The surface covered by this 76-residue minibinder was a stretch of aromatic and aliphatic side chains, edged with lysines, on an ABC transporter ATP-binding protein from Entomoplasmatales. All structures and binding changes described here were predicted by computer, not measured.

Target sequence: MIQITNLTKKYGEKVGNFDINLSLKEGETLGIVGPNGAGKTTLIRQLLGFIHSTSGNITINGFDPWKKREEIMKFTGYVAGEISLYDTFTGLQYLKLVAKLKPETEWDFVEKLIKHFEIDVTKKIKKMSKGMKQKIAVIAAVMNKPRFLVLDEPTSGLDPVMQDRFNELIFKLKKEHKTTIIICSHIFEEVIKLSSHIGFIKEGKLIEQYEVEDKDIEKLNQKFQSIFGKADAL

Starting binder: HLSEKKIKALEDYNMNRFPFYVEIVKELIREGLGTDDEDADYRQVSDEEYEKILDKAVKKDKENFKKFMKDLLKQQ

The binder's first helix lay across target Trp66, Phe50, Tyr86, Phe89 and Leu101. The following loop reached target Thr88 and Lys124, and the second helix met target Lys100. Each mutant was compared with the parent sequence, meaning the best design up to that point.

## Mutant 1: E11K, M15Q, F18A

In the first helix, binder Glu11 formed a salt bridge with target Lys9, Met15 lay against target Arg45 and Phe50, and Phe18 touched target Phe50 and Met73. The modelled interface deteriorated, and the binder could not be placed reliably. Charge repulsion and lost hydrophobic surface may both have contributed.

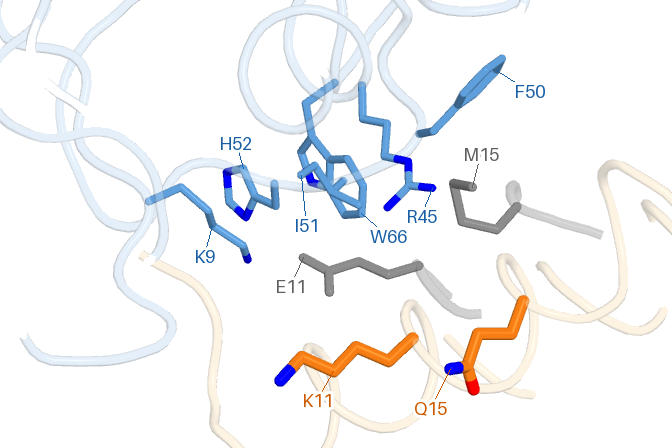
E11K and M15Q overlaid on the parent's pose near target Lys9, Arg45 and Phe50, with old side chains gray, new ones orange and target residues blue. Dashes in these pictures mark polar contacts in a single prediction; a bond that most other predictions lack is treated as absent in the text.

## Mutant 2: Y21A, D37N, Y50I

Binder Tyr21 rested on target Leu101, the backbone of loop residue Asp37 hydrogen-bonded to target Lys124, and Tyr50 grazed target Gln93, Lys96 and Leu97. Predicted affinity was lower, with no dependable pose. Removing the ring over Leu101 was one possible cause.

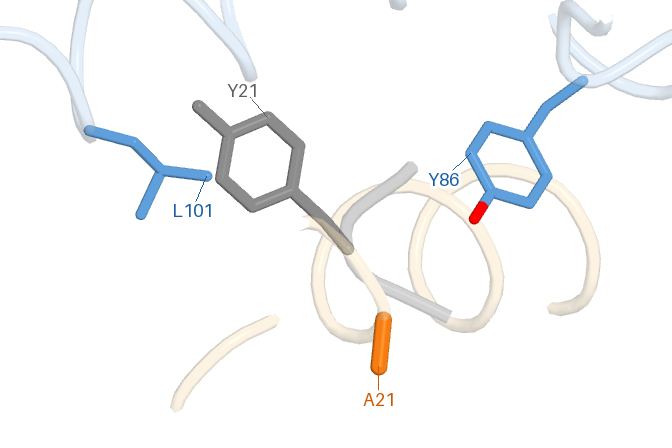
Y21A overlaid on the parent's pose, with target Tyr86 and Leu101.

## Mutant 3: E11I, P19L, V22L

Besides its salt bridge, binder Glu11 touched target Ile51 and Trp66 and hydrogen-bonded to the His52 backbone. Binder Pro19 met target Phe50, and Val22 brushed target Tyr86. The combination was predicted to be damaging and left the docking uncertain. Isoleucine could make neither of the glutamate's polar bonds, which may have mattered.

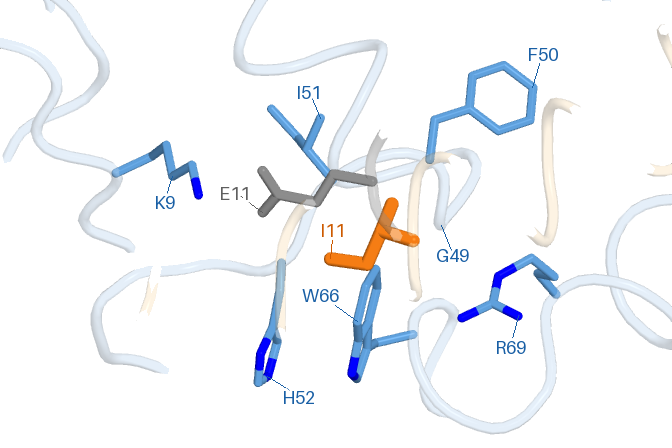
E11I superimposed on the parent's pose, among target Lys9, Ile51, His52 and Trp66.

## Mutant 4: I29K, D37I, Y50F

Binder Ile29 lay at the fringe of target Thr88 and Phe89, Asp37 bonded through its backbone to target Lys124, and Tyr50 skimmed target Gln93. The modelled interface deteriorated, and no trustworthy arrangement emerged. Such light side-chain contacts offered little explanation.

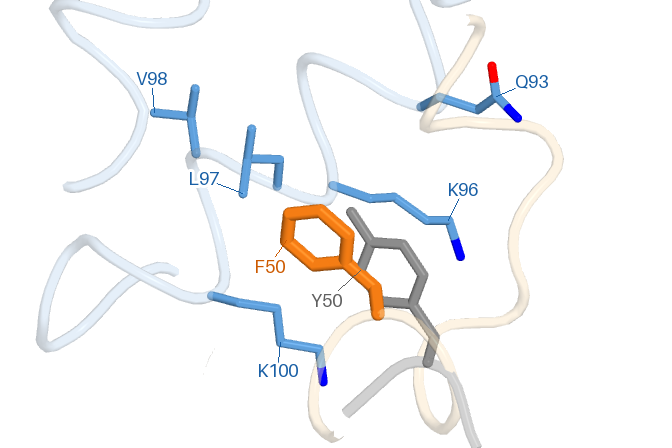
Y50F overlaid on the parent's pose near target Gln93, Lys96 and Leu97.

## Mutant 5: N14E, L28A, Y42E

Binder Asn14 hydrogen-bonded to the backbone of target Gly49, and Leu28 sat against target Phe89 and Leu97. In the loop, Tyr42 covered target Thr88, Phe89, Gln93 and Lys124. Predicted affinity was lower and the pose unresolved, perhaps because the changes stripped much of the hydrophobic cover from Phe89.

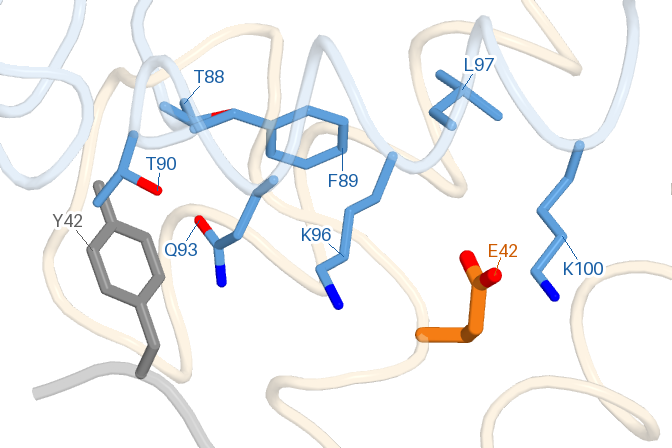
Y42E superimposed on the parent's pose beside target Thr88, Phe89 and Gln93.

## Mutant 6: P19G

Binder Pro19, in the first helix, leaned on target Phe50. This single change was predicted to be damaging, with no reliable placement. Glycine has no side chain and loosens the backbone, so it may have unsettled the helix.

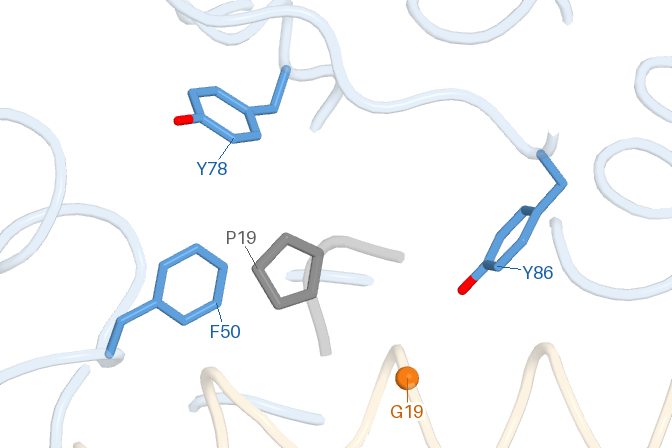
P19G overlaid on the parent's pose, with target Phe50, Tyr78 and Tyr86.

## Mutant 7: E38L, Y42F, R43E

In the binder's loop, Glu38 grazed target Lys124, Lys126 and Lys127, Tyr42 hydrogen-bonded to the backbone of target Thr88, and Arg43 had no lasting contact. The modelled interface improved greatly, and this mutant became the parent sequence.

Binder Leu38 made no stable contact. Phe42 lay on target Thr88 and Phe89, its backbone bonding to Gln93, while Glu43 settled against target Thr90 and Lys124. The pose also shifted: binder Phe18 left target Phe50 and Met73 for Tyr86, Tyr94 and Val98, and binder Ile7 lost target Trp66. An acid probably suited the lysine-rich edge better than arginine, and Phe18 may have found a better hydrophobic seat, but no change could be credited alone.

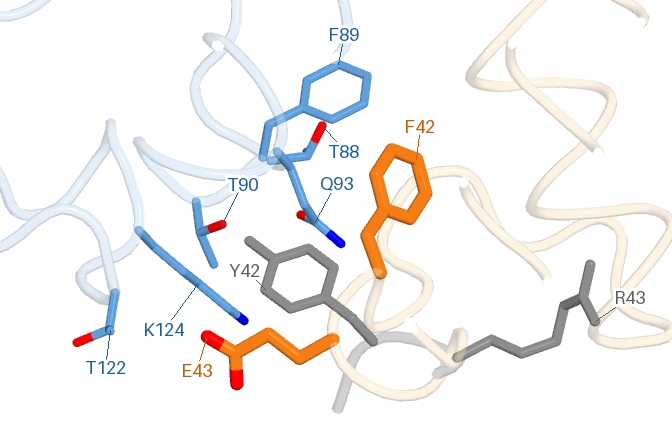
Y42F and R43E with target Thr88, Phe89, Thr90, Gln93 and Lys124.

## Mutant 8: M15F, F42D, Y50L

Binder Met15 touched target Arg45 and Phe50, Phe42 covered target Thr88 and Phe89, and Tyr50 now hydrogen-bonded to the backbone of target Gln93. Predicted affinity was far lower, without a credible pose. A charge beside Phe89 and the loss of the tyrosine's bond were both plausible causes.

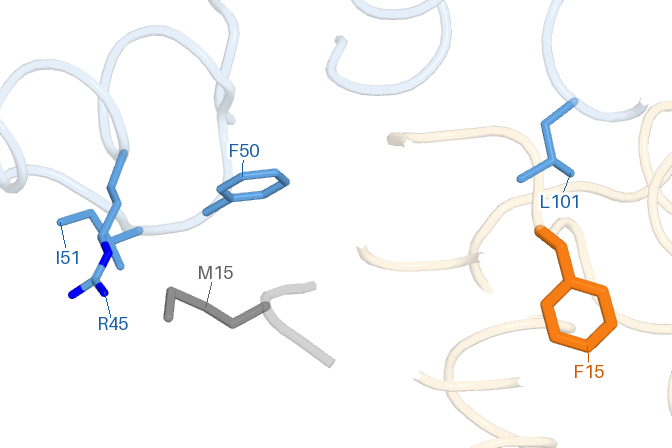
M15F overlaid on the parent's pose near target Arg45 and Phe50.

## Mutant 9: Y21W, F42I, L54R

Binder Tyr21 lay on target Leu97 and Leu101 and bonded to the Leu97 backbone. Binder Phe42 rested on target Phe89, and Leu54 on target Lys96, Leu97 and Lys100. The modelled interface deteriorated sharply, leaving the binder's position uncertain. Among other possibilities, the arginine may have been repelled by the two lysines.

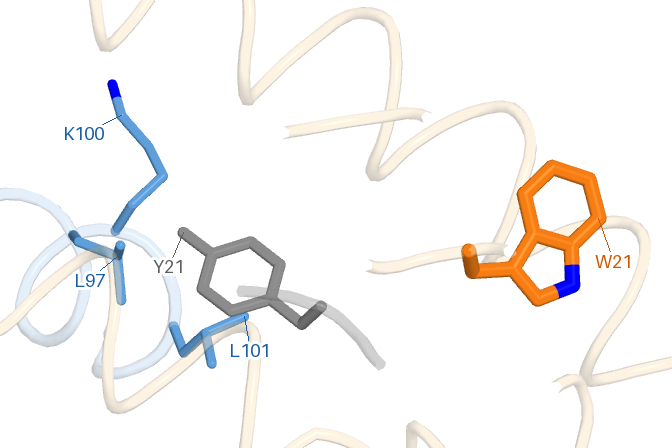
Y21W superimposed on the parent's pose, with target Leu97, Lys100 and Leu101.

## Mutant 10: L10S

Binder Leu10, early in the first helix, touched target Trp66. The change was predicted to be tolerated, with essentially no difference, and the parent sequence was kept. Serine still reached Trp66, suggesting that this contact did not need a large hydrophobic group.

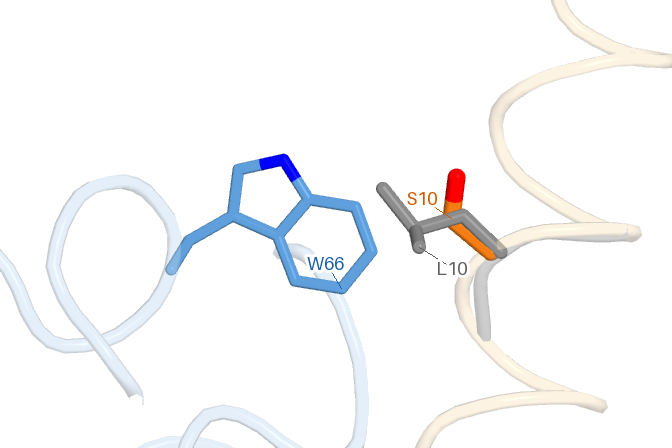
L10S beside target Trp66.

## Mutant 11: L10W

The same binder leucine, next to target Trp66, became tryptophan. Predicted affinity was much lower, and no convincing pose remained. Since serine had been accepted, the likely problem was too much bulk.

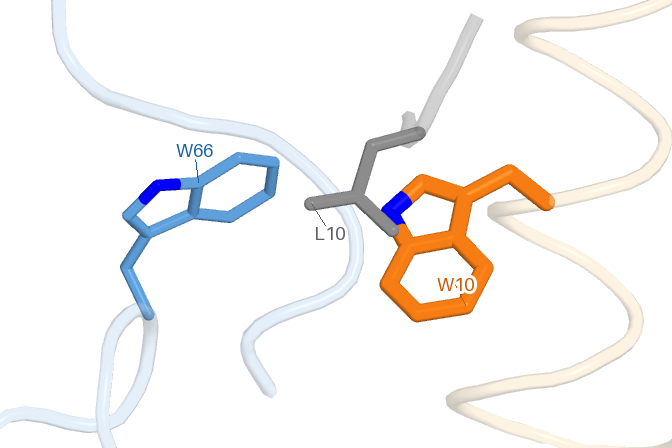
L10W overlaid on the parent's pose beside target Trp66.

## Mutant 12: E51R

Binder Glu51, in the second helix, formed a salt bridge with target Lys100. Reversing its charge was predicted to be severely damaging, and the complex lost any well-defined arrangement. Attraction had probably turned into repulsion near target Lys96 and Lys100.

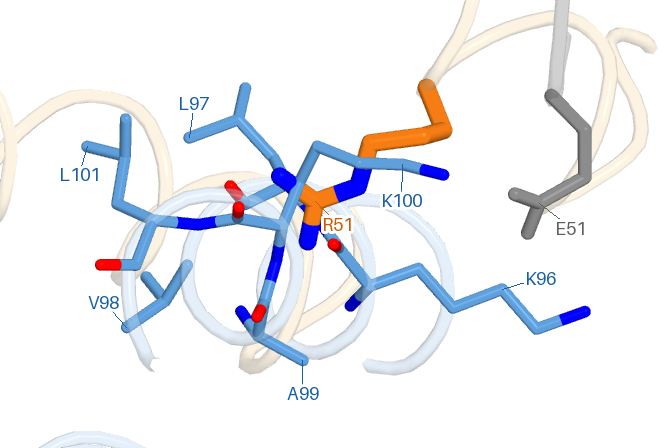
E51R superimposed on the parent's pose near target Lys96 and Lys100.

## Mutant 13: F42H

Binder Phe42 sat on target Thr88 and Phe89. With histidine, the modelled interface deteriorated greatly and the docking became unreliable. The site seemed to prefer a larger, more hydrophobic ring, consistent with the earlier mutants carrying glutamate, aspartate or isoleucine here.

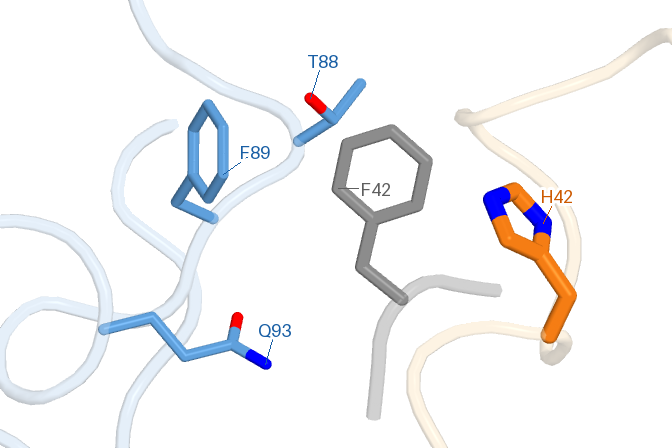
F42H overlaid on the parent's pose, with target Thr88, Phe89 and Gln93.

## Mutant 14: I29L

Binder Ile29, in the first helix, only brushed target Phe89. Predicted affinity was far lower with leucine. The new residue brushed Phe89 too, but elsewhere binder Phe18 lost target Tyr86, Asp41 lost its salt bridge to target Lys124, and Phe42 lost target Thr88. The different branching may have disturbed how the helix and loop sat together.

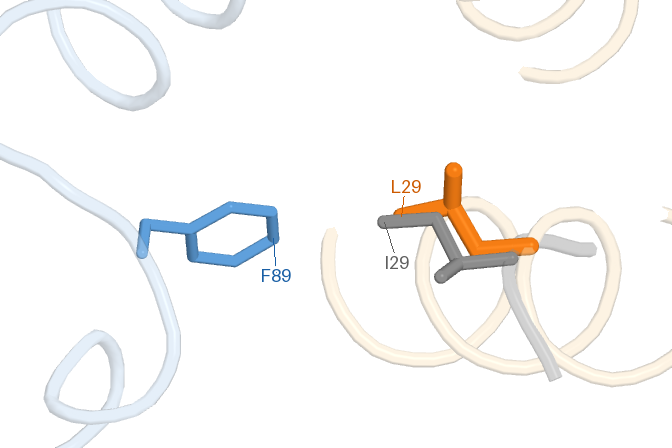
I29L next to target Phe89.

## Mutant 15: K62E

Binder Lys62, in the second helix, had no persistent contact with the target. The change was predicted to be advantageous and was carried into the parent sequence. Glu62 made no lasting contact either, although binder Ile7 regained target Trp66. Local contacts did not explain the gain; a more negative binder may have suited the lysine-edged surface.

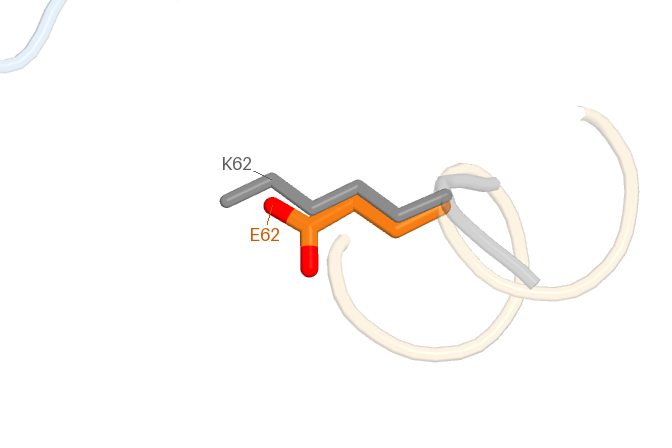
K62E, with no target residue close enough to be drawn.

## Mutant 16: I7Q, M15W, V58I

Binder Ile7 lay against target His52 and Trp66, Met15 against target Arg45 and Phe50, and Val58 against target Lys100. The modelled interface deteriorated severely, with no dependable pose. Lost hydrophobic contact at position 7 or crowding by the larger residues could have been responsible.

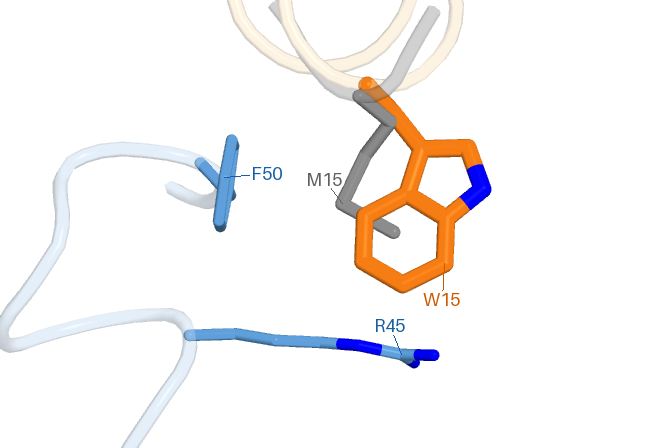
M15W overlaid on the parent's pose beside target Arg45 and Phe50.

## Mutant 17: P19D, F20L, G32A

In the first helix, binder Pro19 by now only grazed target Tyr86, while Phe20 and Gly32 had no regular target contact. Predicted affinity was higher, and all three changes were kept. Binder Asp19 hydrogen-bonded to target Tyr86, whereas Leu20 and Ala32 still made no stable contact. The new bond may have helped, as may replacing proline and glycine within a helix, but these effects were not separated.

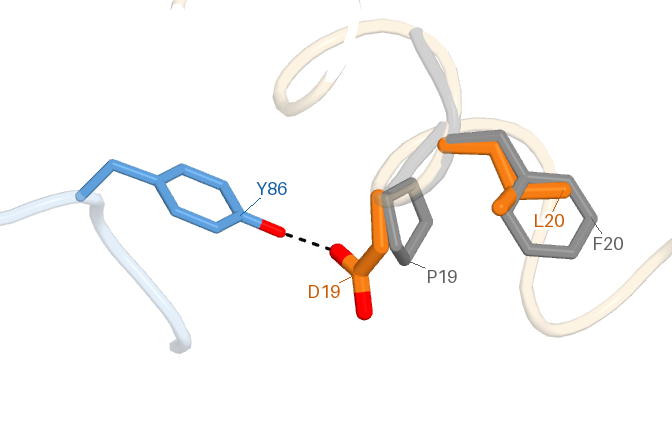
P19D and F20L with target Tyr86.

## What the target wants from a binder

Mutant 17 was the best design overall, combining P19D, F20L, G32A, E38L, Y42F, R43E and K62E. Its interface was modelled with confidence and was predicted to be far better than the starting one.

Final binder: HLSEKKIKALEDYNMNRFDLYVEIVKELIREALGTDDLDADFEQVSDEEYEKILDKAVKKDEENFKKFMKDLLKQQ

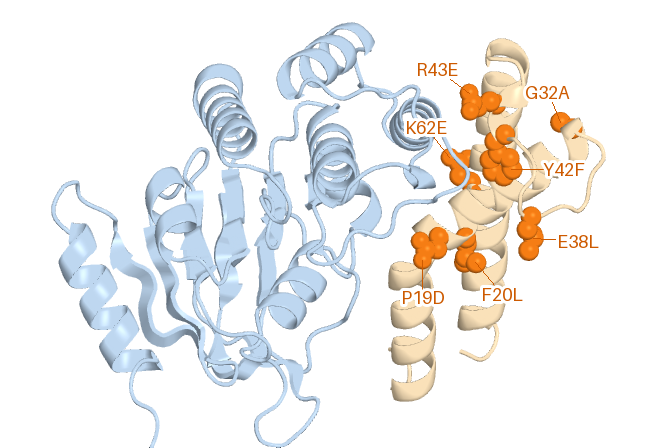
The final complex, with the target pale blue, the binder pale orange and side chains that differ from the start as orange spheres.

The predictions favored a hydrophobic center, with binder Phe18, Tyr21, Val22 and Val25 covering the patch formed by target Tyr86, Phe89, Tyr94, Leu97, Val98 and Leu101. Beside it, binder position 42 did best with a six-membered aromatic ring against target Thr88 and Phe89. Binder Ile7 and Met15 extended the packing to target Trp66 and Phe50, though neither was tested alone.

Around this center, the models favored acids facing lysines: binder Glu11 at target Lys9, Asp41 and Glu43 at target Lys124, Glu51 at target Lys96 and Lys100, and Asp55 at target Lys100. Hydrogen bonds ran from binder Asn14, Asp19 and Tyr50 to target Gly49, Tyr86 and Gln93, respectively.

The single changes argued against a positive charge at binder position 51, great bulk at 10, glycine at 19 and histidine at 42. Even leucine for isoleucine at 29 was predicted to be costly, so a light contact did not mean a position was free to vary.